A binder to this site on RAD52 motif-containing protein 1, from Percomorphaceae, has to satisfy several kinds of chemistry at once. Nonpolar side chains on helices and a loop lie among histidines, serines, arginines and a pair of adjacent aspartates, so covering the greasy parts must not leave polar groups buried without partners. All structures and binding changes here come from computational prediction, with no laboratory measurement.

The target sequence, which may be a single domain: MEAEVVDFRVPVESNKTVLVWDIPPTHGEAHIHAQLHAVFSSFGPVYLLKVSPNAPLHPPGFYALIKFFSAAHAAAAQRITDGRPLLDDSPLKTQ

The starting antibody Fv: VH: EVQLVESGGGLVQPGGSLRLSCAASGFDISYYRIHWVRQAPGKGLEWVASINASRGTTYYADSVKGRFTISADTSKNTAYLQMNSLRAEDTAVYYCARGSLGFPLTPAYWGQGTLVTVSS VL: DIQMTQSPSSLSASVGDRVTITCRASQSIDIFLAWYQQKPGKAPKLLIYSASRLESGVPSRFSGSRSGTDFTLTISSLQPEDFATYYCQQAYSTPLTFGQGTKVEIK

Backbone model:
């Protein structure tokens, strides 16, 4: 019995990670990744940015995990981006 | 290469109409916000209108609301500005511009502009 | 509406000078501020977005900073190609609004 390849989940630790959720499926995953990278890298260096589709029984869409090297940059990013229509006309949802 | 080319400017009498076109190439306008910004001779920059082509959402400056209509035809990769009931103070160079990736309210790529002159 | 008050309206400077242009927003716009350069007969060119981020291809002598609602564009050593008019623009909400411009002229 082997190691089956499983979805890798970026560990949601702590004060260095920002979750972006409820991203509409208006455009593809690669475009969403590029947009989020442009937005979030403006707050400081980004260690990891992963965009994932929502689970099959949920409405179509995406969520993303963004890990910074600095907790202060992550906190600023979350505070400034939450509620802002930075990807489209819908308010961005971050925590 | 990202390009935006405006056309349709010209001389028109007060009360007249013009339709400006903004032909985009090198990107799909349905992915970005498109803005119209104008500049009267010797004056600063004034935002006129914006569109999110994928959602059909439009926004207008108060000075043009009810007279101008922004639209897009994604199959032609072109945005338009229909200008009705034109006034002398609408005389300006009209630029179209694309929002930046991740910052839709920051016009990052601009066309060369097209001149609209409203005069008797 | 968010007003952007830009100063000075014009300035004269020599090649090699350090030039500073300021812009004040009438209310909080967080980091959502852009700077543009415009030469006569040309469209504006984006220099700085997000208050302090250089657009690709913009020389490193240009920098932007923020303190509250006060924003500054700095050219550390003015070059001949930098004589132009500069505009700030808030990218926080519609209606988009620009400062009135700063003309940088050769002394």

Binder residues carry H: or L: for the heavy or light chain and are numbered sequentially along each, while target residues have no prefix. At the start, CDR-H1 meets His27 and His31, and H:Arg33 joins CDR-H2 around Asp88 and Asp89. CDR-H3 and the light chain cover Val39, Phe43, Ile80 and Leu86. Each candidate is built from, and compared with, the best design so far, called the incumbent.

The first candidate is H:Tyr31→Leu + H:Tyr32→Leu, in CDR-H1. H:Tyr31 rests against His27 and His31, while H:Tyr32 only grazes His31. The pair is predicted to stabilize the complex and becomes the incumbent. H:Leu31 keeps contact with both histidines, and H:Leu32 has no consistent partner. Smaller aliphatic side chains may fit this edge more easily, though neither mutation can be credited alone.

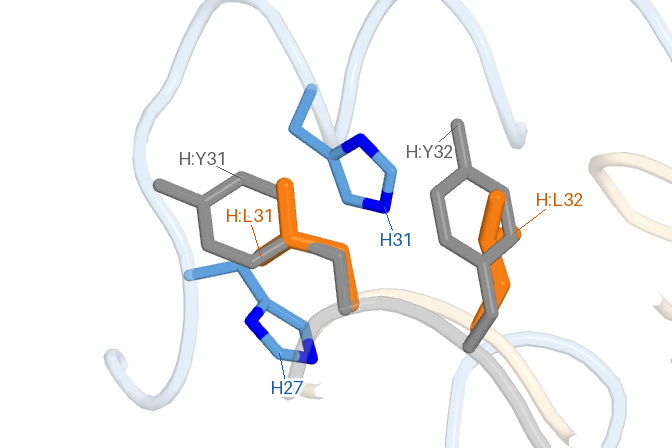
H:Tyr31→Leu + H:Tyr32→Leu beside His27 and His31, with old side chains in gray, new ones in orange and target residues in blue. Throughout, dashed lines are the polar contacts of just the one model drawn; the text goes by what most predictions agree on, which may be fewer bonds.

H:Leu105→Trp enlarges a CDR-H3 residue that has no regular contact with the target. It is predicted to be damaging and is dropped. The tryptophan lies against Pro85 and hydrogen-bonds to its backbone, but H:Arg55 moves its salt bridge from Asp88 to Asp89, H:Tyr59 loses its bond to Asp89, and H:Phe103 shifts from Ser42 to Ala38. Accommodating the ring probably costs more than its contacts return.

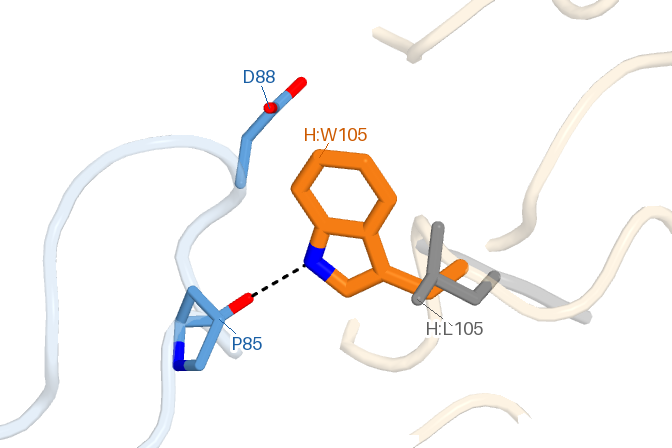
H:Leu105→Trp with Pro85 and Asp88.

H:Arg33→Phe + H:Asn52→Asp alters two partners of Asp89: a salt bridge from CDR-H1 and a hydrogen bond from CDR-H2. The combination is predicted to destabilize the complex severely, and no reliable binding orientation emerges. Removing a positive charge while adding a negative one beside the aspartates is a plausible cause.

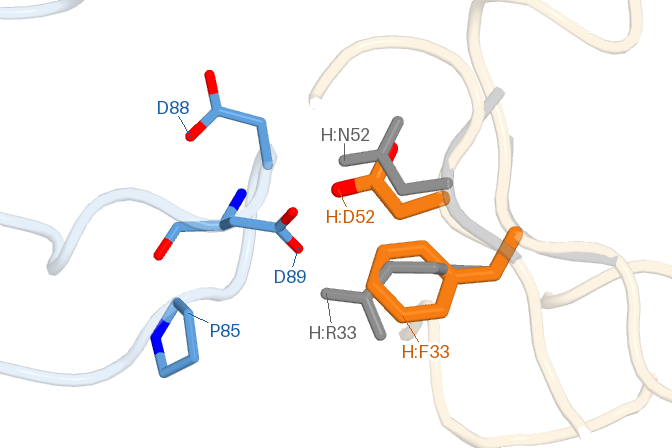
H:Arg33→Phe + H:Asn52→Asp overlaid on the incumbent's pose, near Pro85, Asp88 and Asp89.

In CDR-H3, H:Pro104→Arg replaces a ring that sits against Leu86. The mutation is predicted to be highly damaging. Yet the arginine still touches Leu86, bonds to the Asp88 backbone and forms a salt bridge with Asp89, while L:Ser50 loses its hydrogen bond to Ser42. These contacts hardly explain so large a penalty; proline's compact shape or its restraint on the loop may be what matters.

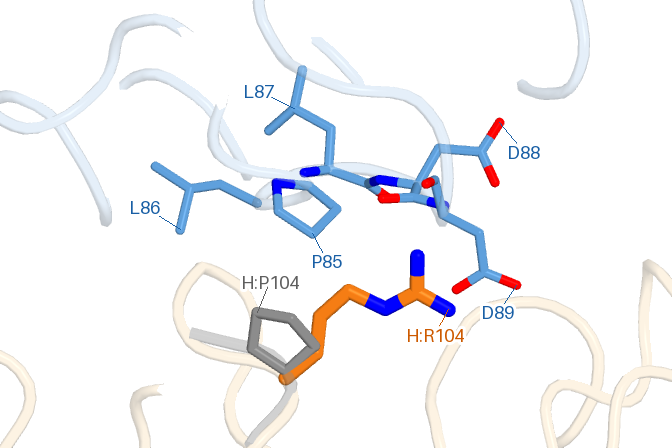
H:Pro104→Arg alongside the target loop from Pro85 to Asp89.

The next candidate is H:Leu32→Arg + L:Arg53→Phe. The leucine has no stable contact, whereas the CDR-L2 arginine leans on Ser42 and hydrogen-bonds to its backbone. A large destabilization is predicted. H:Arg32 finds no lasting partner, and L:Phe53 touches Ser42 but cannot supply the bond. H:Arg55, H:Thr57 and H:Tyr59 also lose polar links to the aspartates, suggesting that one or both mutations unsettle the wider interface.

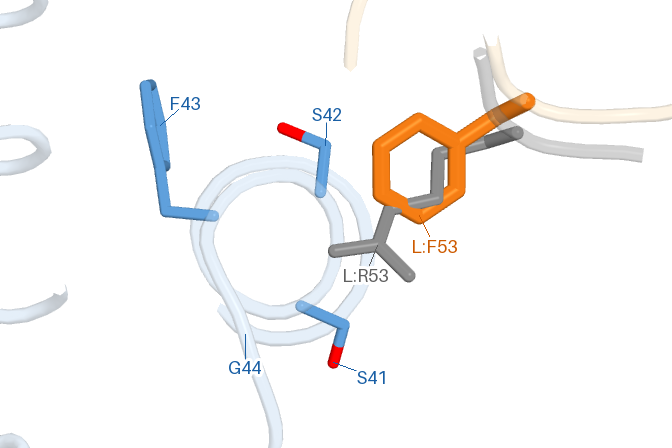
L:Arg53→Phe near Ser41, Ser42, Phe43 and Gly44.

H:Thr57→Val + L:Phe32→His changes a CDR-H2 hydrogen-bond donor to Asp89 and a CDR-L1 ring that contacts Ile80, Arg84 and Leu86. Together they are predicted to be very damaging, and the antibody cannot be placed with confidence. Valine lacks the hydroxyl that suits a carboxylate, and histidine brings polarity to a largely nonpolar patch, so either could be responsible.

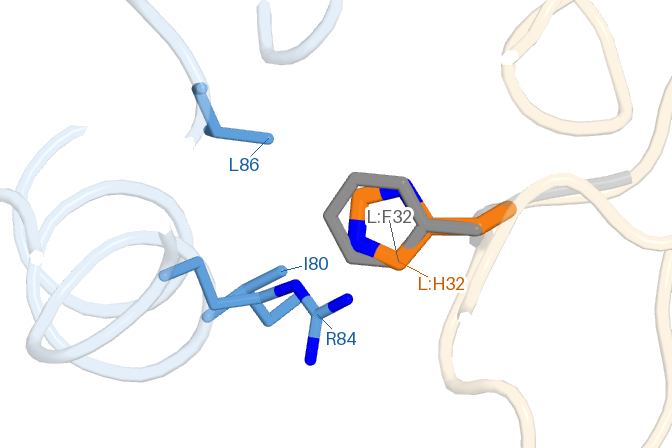
L:Phe32→His overlaid on the incumbent's pose, with Ile80, Arg84 and Leu86.

Within CDR-H2, H:Asn52→Phe + H:Ser54→Lys replaces the asparagine bonded to Asp89 and a serine that skims Thr26 and His27. The pair is predicted to be tolerated, with no clear gain, so the incumbent stays. H:Phe52 lies against both aspartates and H:Lys54 reaches Thr26, perhaps offsetting the hydrogen bonds to Asp89 lost from positions H:52 and H:59. The asparagine's bond therefore looks dispensable, at least in this pairing.

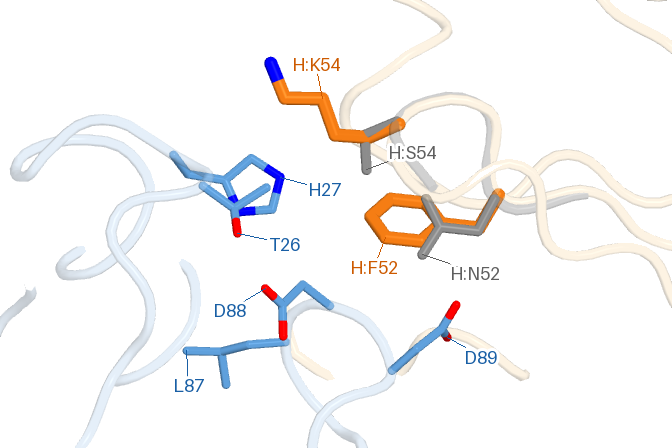
H:Asn52→Phe + H:Ser54→Lys with Thr26, His27, Leu87, Asp88 and Asp89.

H:Phe103→Asn acts on the CDR-H3 ring that covers Val39 and Ser42. This single mutation is predicted to destabilize the complex sharply, leaving no dependable model of the bound state. A small polar amide is probably a poor substitute for a broad hydrophobic face against the helix.

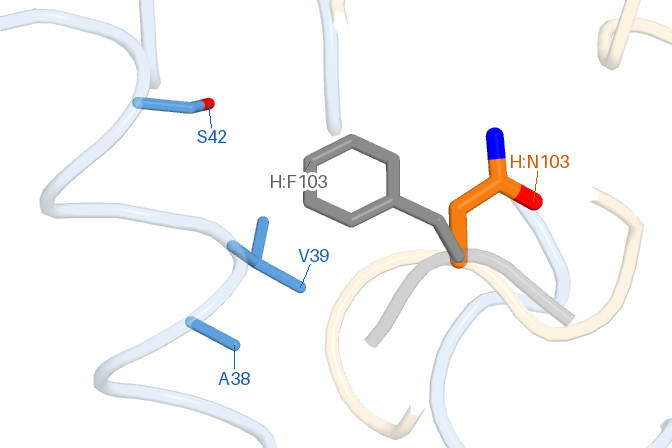
H:Phe103→Asn overlaid on the incumbent's pose, beside Ala38, Val39 and Ser42.

L:Phe32→Met returns to the ring that spans Ile80, Arg84 and Leu86. The change is predicted to do heavy damage, and the binding orientation becomes uncertain. Since methionine is also nonpolar, the patch seems to need phenylalanine's flat, rigid shape as well as its hydrophobicity.

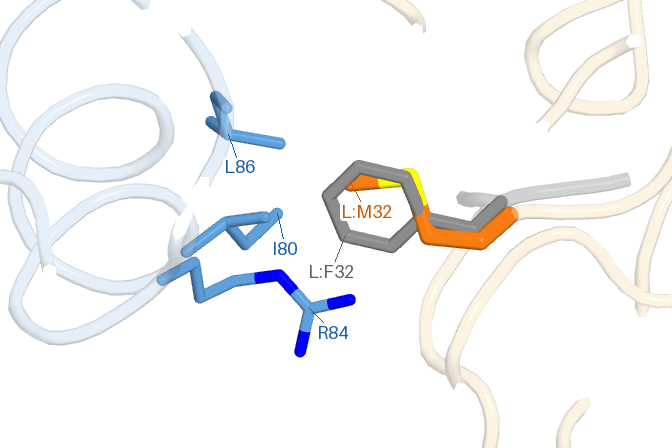
L:Phe32→Met with Ile80, Arg84 and Leu86.

L:Phe32→Asn + L:Ser50→Thr changes the same ring along with the CDR-L2 serine that hydrogen-bonds to Ser42. This candidate is predicted to be strongly destabilizing. L:Asn32 only brushes Arg84 and no longer covers Ile80 or Leu86, while L:Thr50 makes just a glancing contact with Ser42. Given the methionine result, losing the ring could suffice, and the threonine's share is unknown.

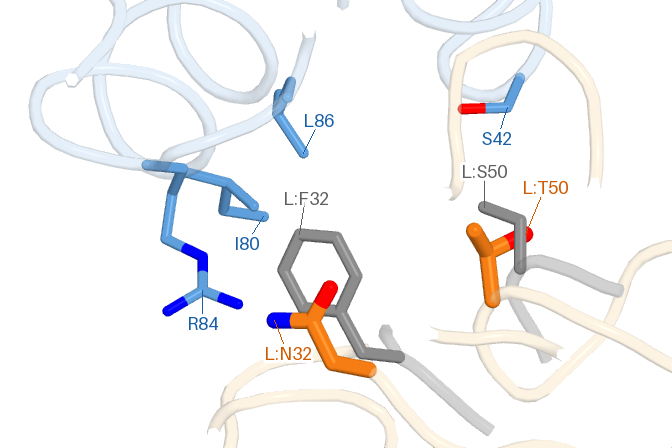
L:Phe32→Asn + L:Ser50→Thr among Ser42, Ile80, Arg84 and Leu86.

L:Asp30→Glu lengthens a CDR-L1 side chain that lies against Ile80. The mutation is predicted to be advantageous and joins the two leucines in the incumbent. Glutamate keeps the Ile80 contact and adds a salt bridge to Arg79. Its extra methylene apparently lets the same charge reach a partner that aspartate could not.

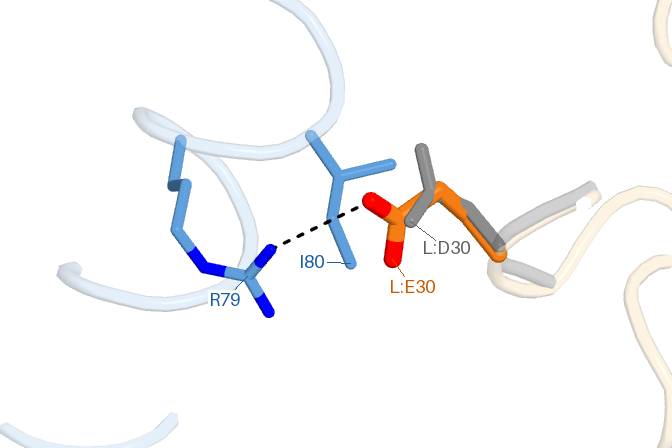
L:Asp30→Glu with Arg79 and Ile80.

H:Leu105→Trp is now applied to this incumbent, where the leucine still has no persistent partner. Once more it is predicted to destabilize the complex. The tryptophan engages Pro85 as before, and H:Arg55 again loses its salt bridge to Asp88. Also lost are contacts that the incumbent now makes with His31, through the H:Leu31 backbone and H:Leu32. The repeat supports the idea that this much bulk disturbs the surrounding fit.

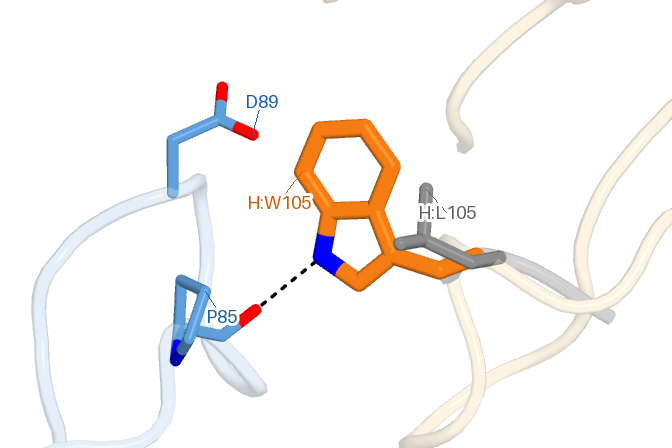
H:Leu105→Trp with Pro85 and Asp89.

H:Ser30→Arg + H:Ser100→Ala replaces a CDR-H1 serine that here only grazes His27 and a CDR-H3 serine without a regular target contact. Predicted to stabilize the complex, the pair is carried forward. H:Arg30 hydrogen-bonds to His27 through its own backbone, while H:Ala100 remains without a partner. H:Arg55 gains a bond to the Asp88 backbone, and L:Arg53 gains contact with Ser41. Neither new side chain obviously explains the benefit, which may come from subtle repositioning of the loops.

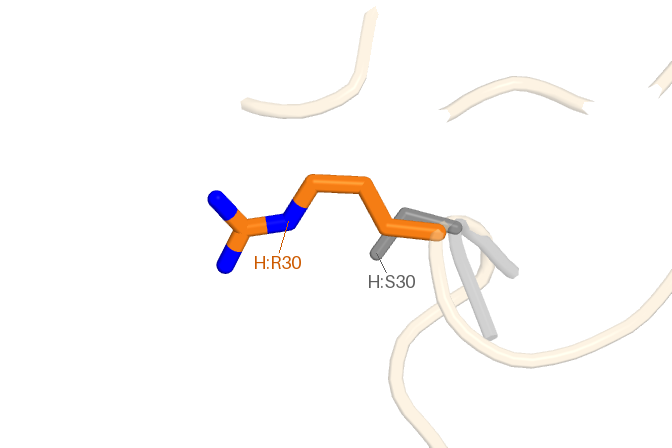
H:Ser30→Arg, with no target residue close enough to be drawn.

H:Arg33→Lys exchanges the CDR-H1 residue that forms a salt bridge with Asp89. It is predicted to be tolerated, leaving binding about the same, and arginine is retained. Lysine preserves the bridge, and H:Tyr59 takes over from H:Thr57 in bonding to Asp89. Together with the earlier phenylalanine candidate, this suggests that positive charge matters more here than the particular group carrying it.

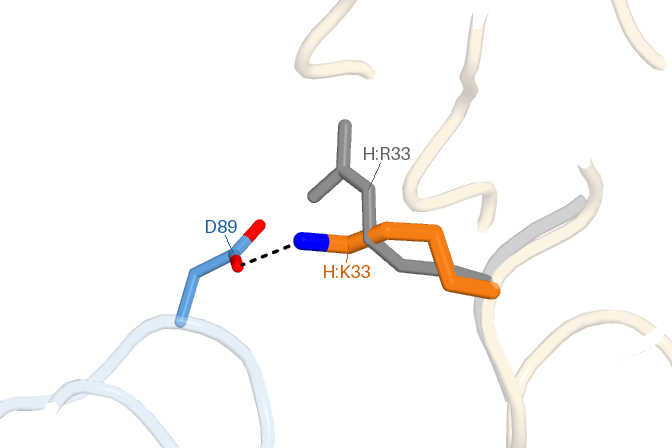
H:Arg33→Lys with Asp89.

H:Gly102→Ile adds a side chain where CDR-H3 passes lightly over Gln35, Val39 and Leu86. Severe damage is predicted, and no trustworthy bound arrangement is found. There may be no room for a branched side chain, or the loop may need a backbone conformation that glycine adopts most easily.

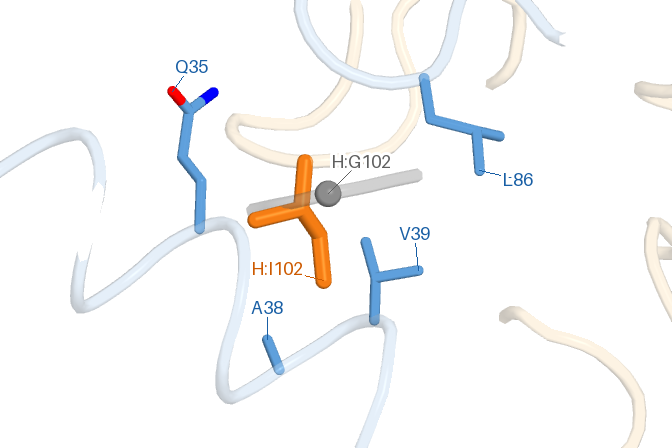
H:Gly102→Ile with Gln35, Ala38, Val39 and Leu86.

H:Pro104→Glu + L:Tyr92→Phe changes the proline against Leu86 and a CDR-L3 tyrosine that lies along Arg84 and bonds to it through the binder's backbone. The pair is predicted to destabilize the complex greatly. L:Phe92 keeps both interactions, but H:Glu104 makes only faint contact with Gln35, Leu86 and Leu87. The proline mutation is the likelier cause, since arginine also fares badly there, although this candidate does not separate the two.

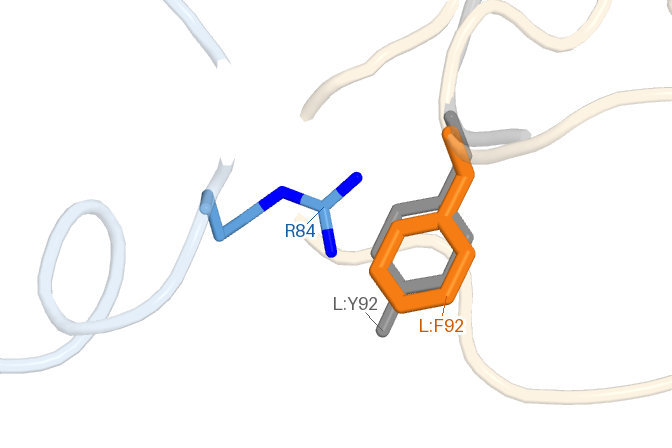
L:Tyr92→Phe with Arg84.

L:Ile31→Tyr + L:Tyr92→Ala replaces the CDR-L1 isoleucine touching Phe43 and the tyrosine along Arg84. This combination is predicted to be damaging and is set aside. L:Tyr31 contacts Ile80 instead of Phe43, and L:Ala92 scarcely reaches Arg84, with the backbone bond gone. Either loss could contribute.

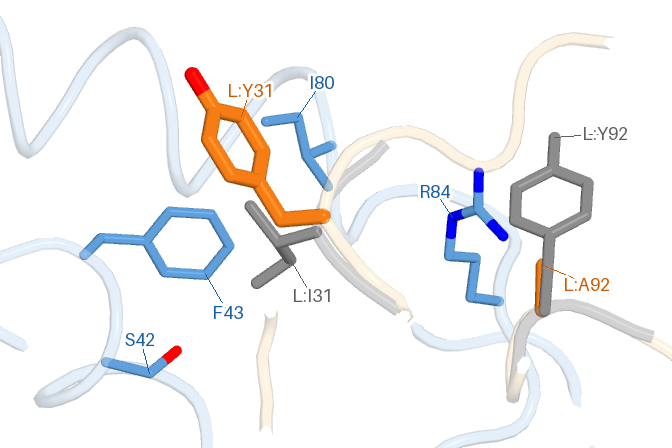
L:Ile31→Tyr + L:Tyr92→Ala with Ser42, Phe43, Ile80 and Arg84.

The best design overall thus carries H:Ser30→Arg + H:Tyr31→Leu + H:Tyr32→Leu + H:Ser100→Ala + L:Asp30→Glu. It is predicted to form a much more stable complex than the starting antibody, and its interface is modelled with confidence.

Its sequence: VH: EVQLVESGGGLVQPGGSLRLSCAASGFDIRLLRIHWVRQAPGKGLEWVASINASRGTTYYADSVKGRFTISADTSKNTAYLQMNSLRAEDTAVYYCARGALGFPLTPAYWGQGTLVTVSS VL: DIQMTQSPSSLSASVGDRVTITCRASQSIEIFLAWYQQKPGKAPKLLIYSASRLESGVPSRFSGSRSGTDFTLTISSLQPEDFATYYCQQAYSTPLTFGQGTKVEIK

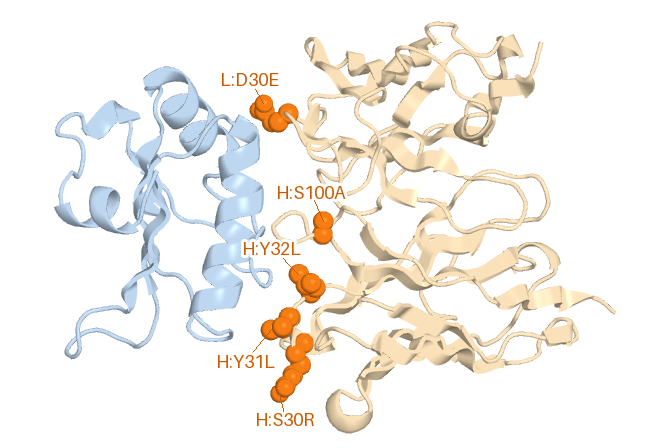
The whole final complex, with the target in pale blue, the binder in pale orange and side chains that differ from the start as orange spheres.

For this target, the predictions favor keeping a closely fitted nonpolar center: H:Phe103 on Val39, L:Phe32 across Ile80, Arg84 and Leu86, and H:Gly102 and H:Pro104 within CDR-H3. Around it, they favor arginine or lysine at H:33 for Asp89 and glutamate at L:30 to reach Arg79. Evidence from paired mutations, which is less certain, supports leucines at H:31 and H:32 by the histidines, H:Arg30 with H:Ala100, hydrogen-bond donors at L:50 and L:53 near Ser42, L:Ile31 against Phe43 and a ring at L:92 along Arg84.

The predictions argue against replacing either central phenylalanine with a polar or flexible side chain, putting charge at H:104, adding bulk at H:102 or H:105, and making the surface that faces Asp88 and Asp89 more negative. The predicted gains come from the rim of the interface, and a new contact seems worthwhile only if it leaves the existing fit intact.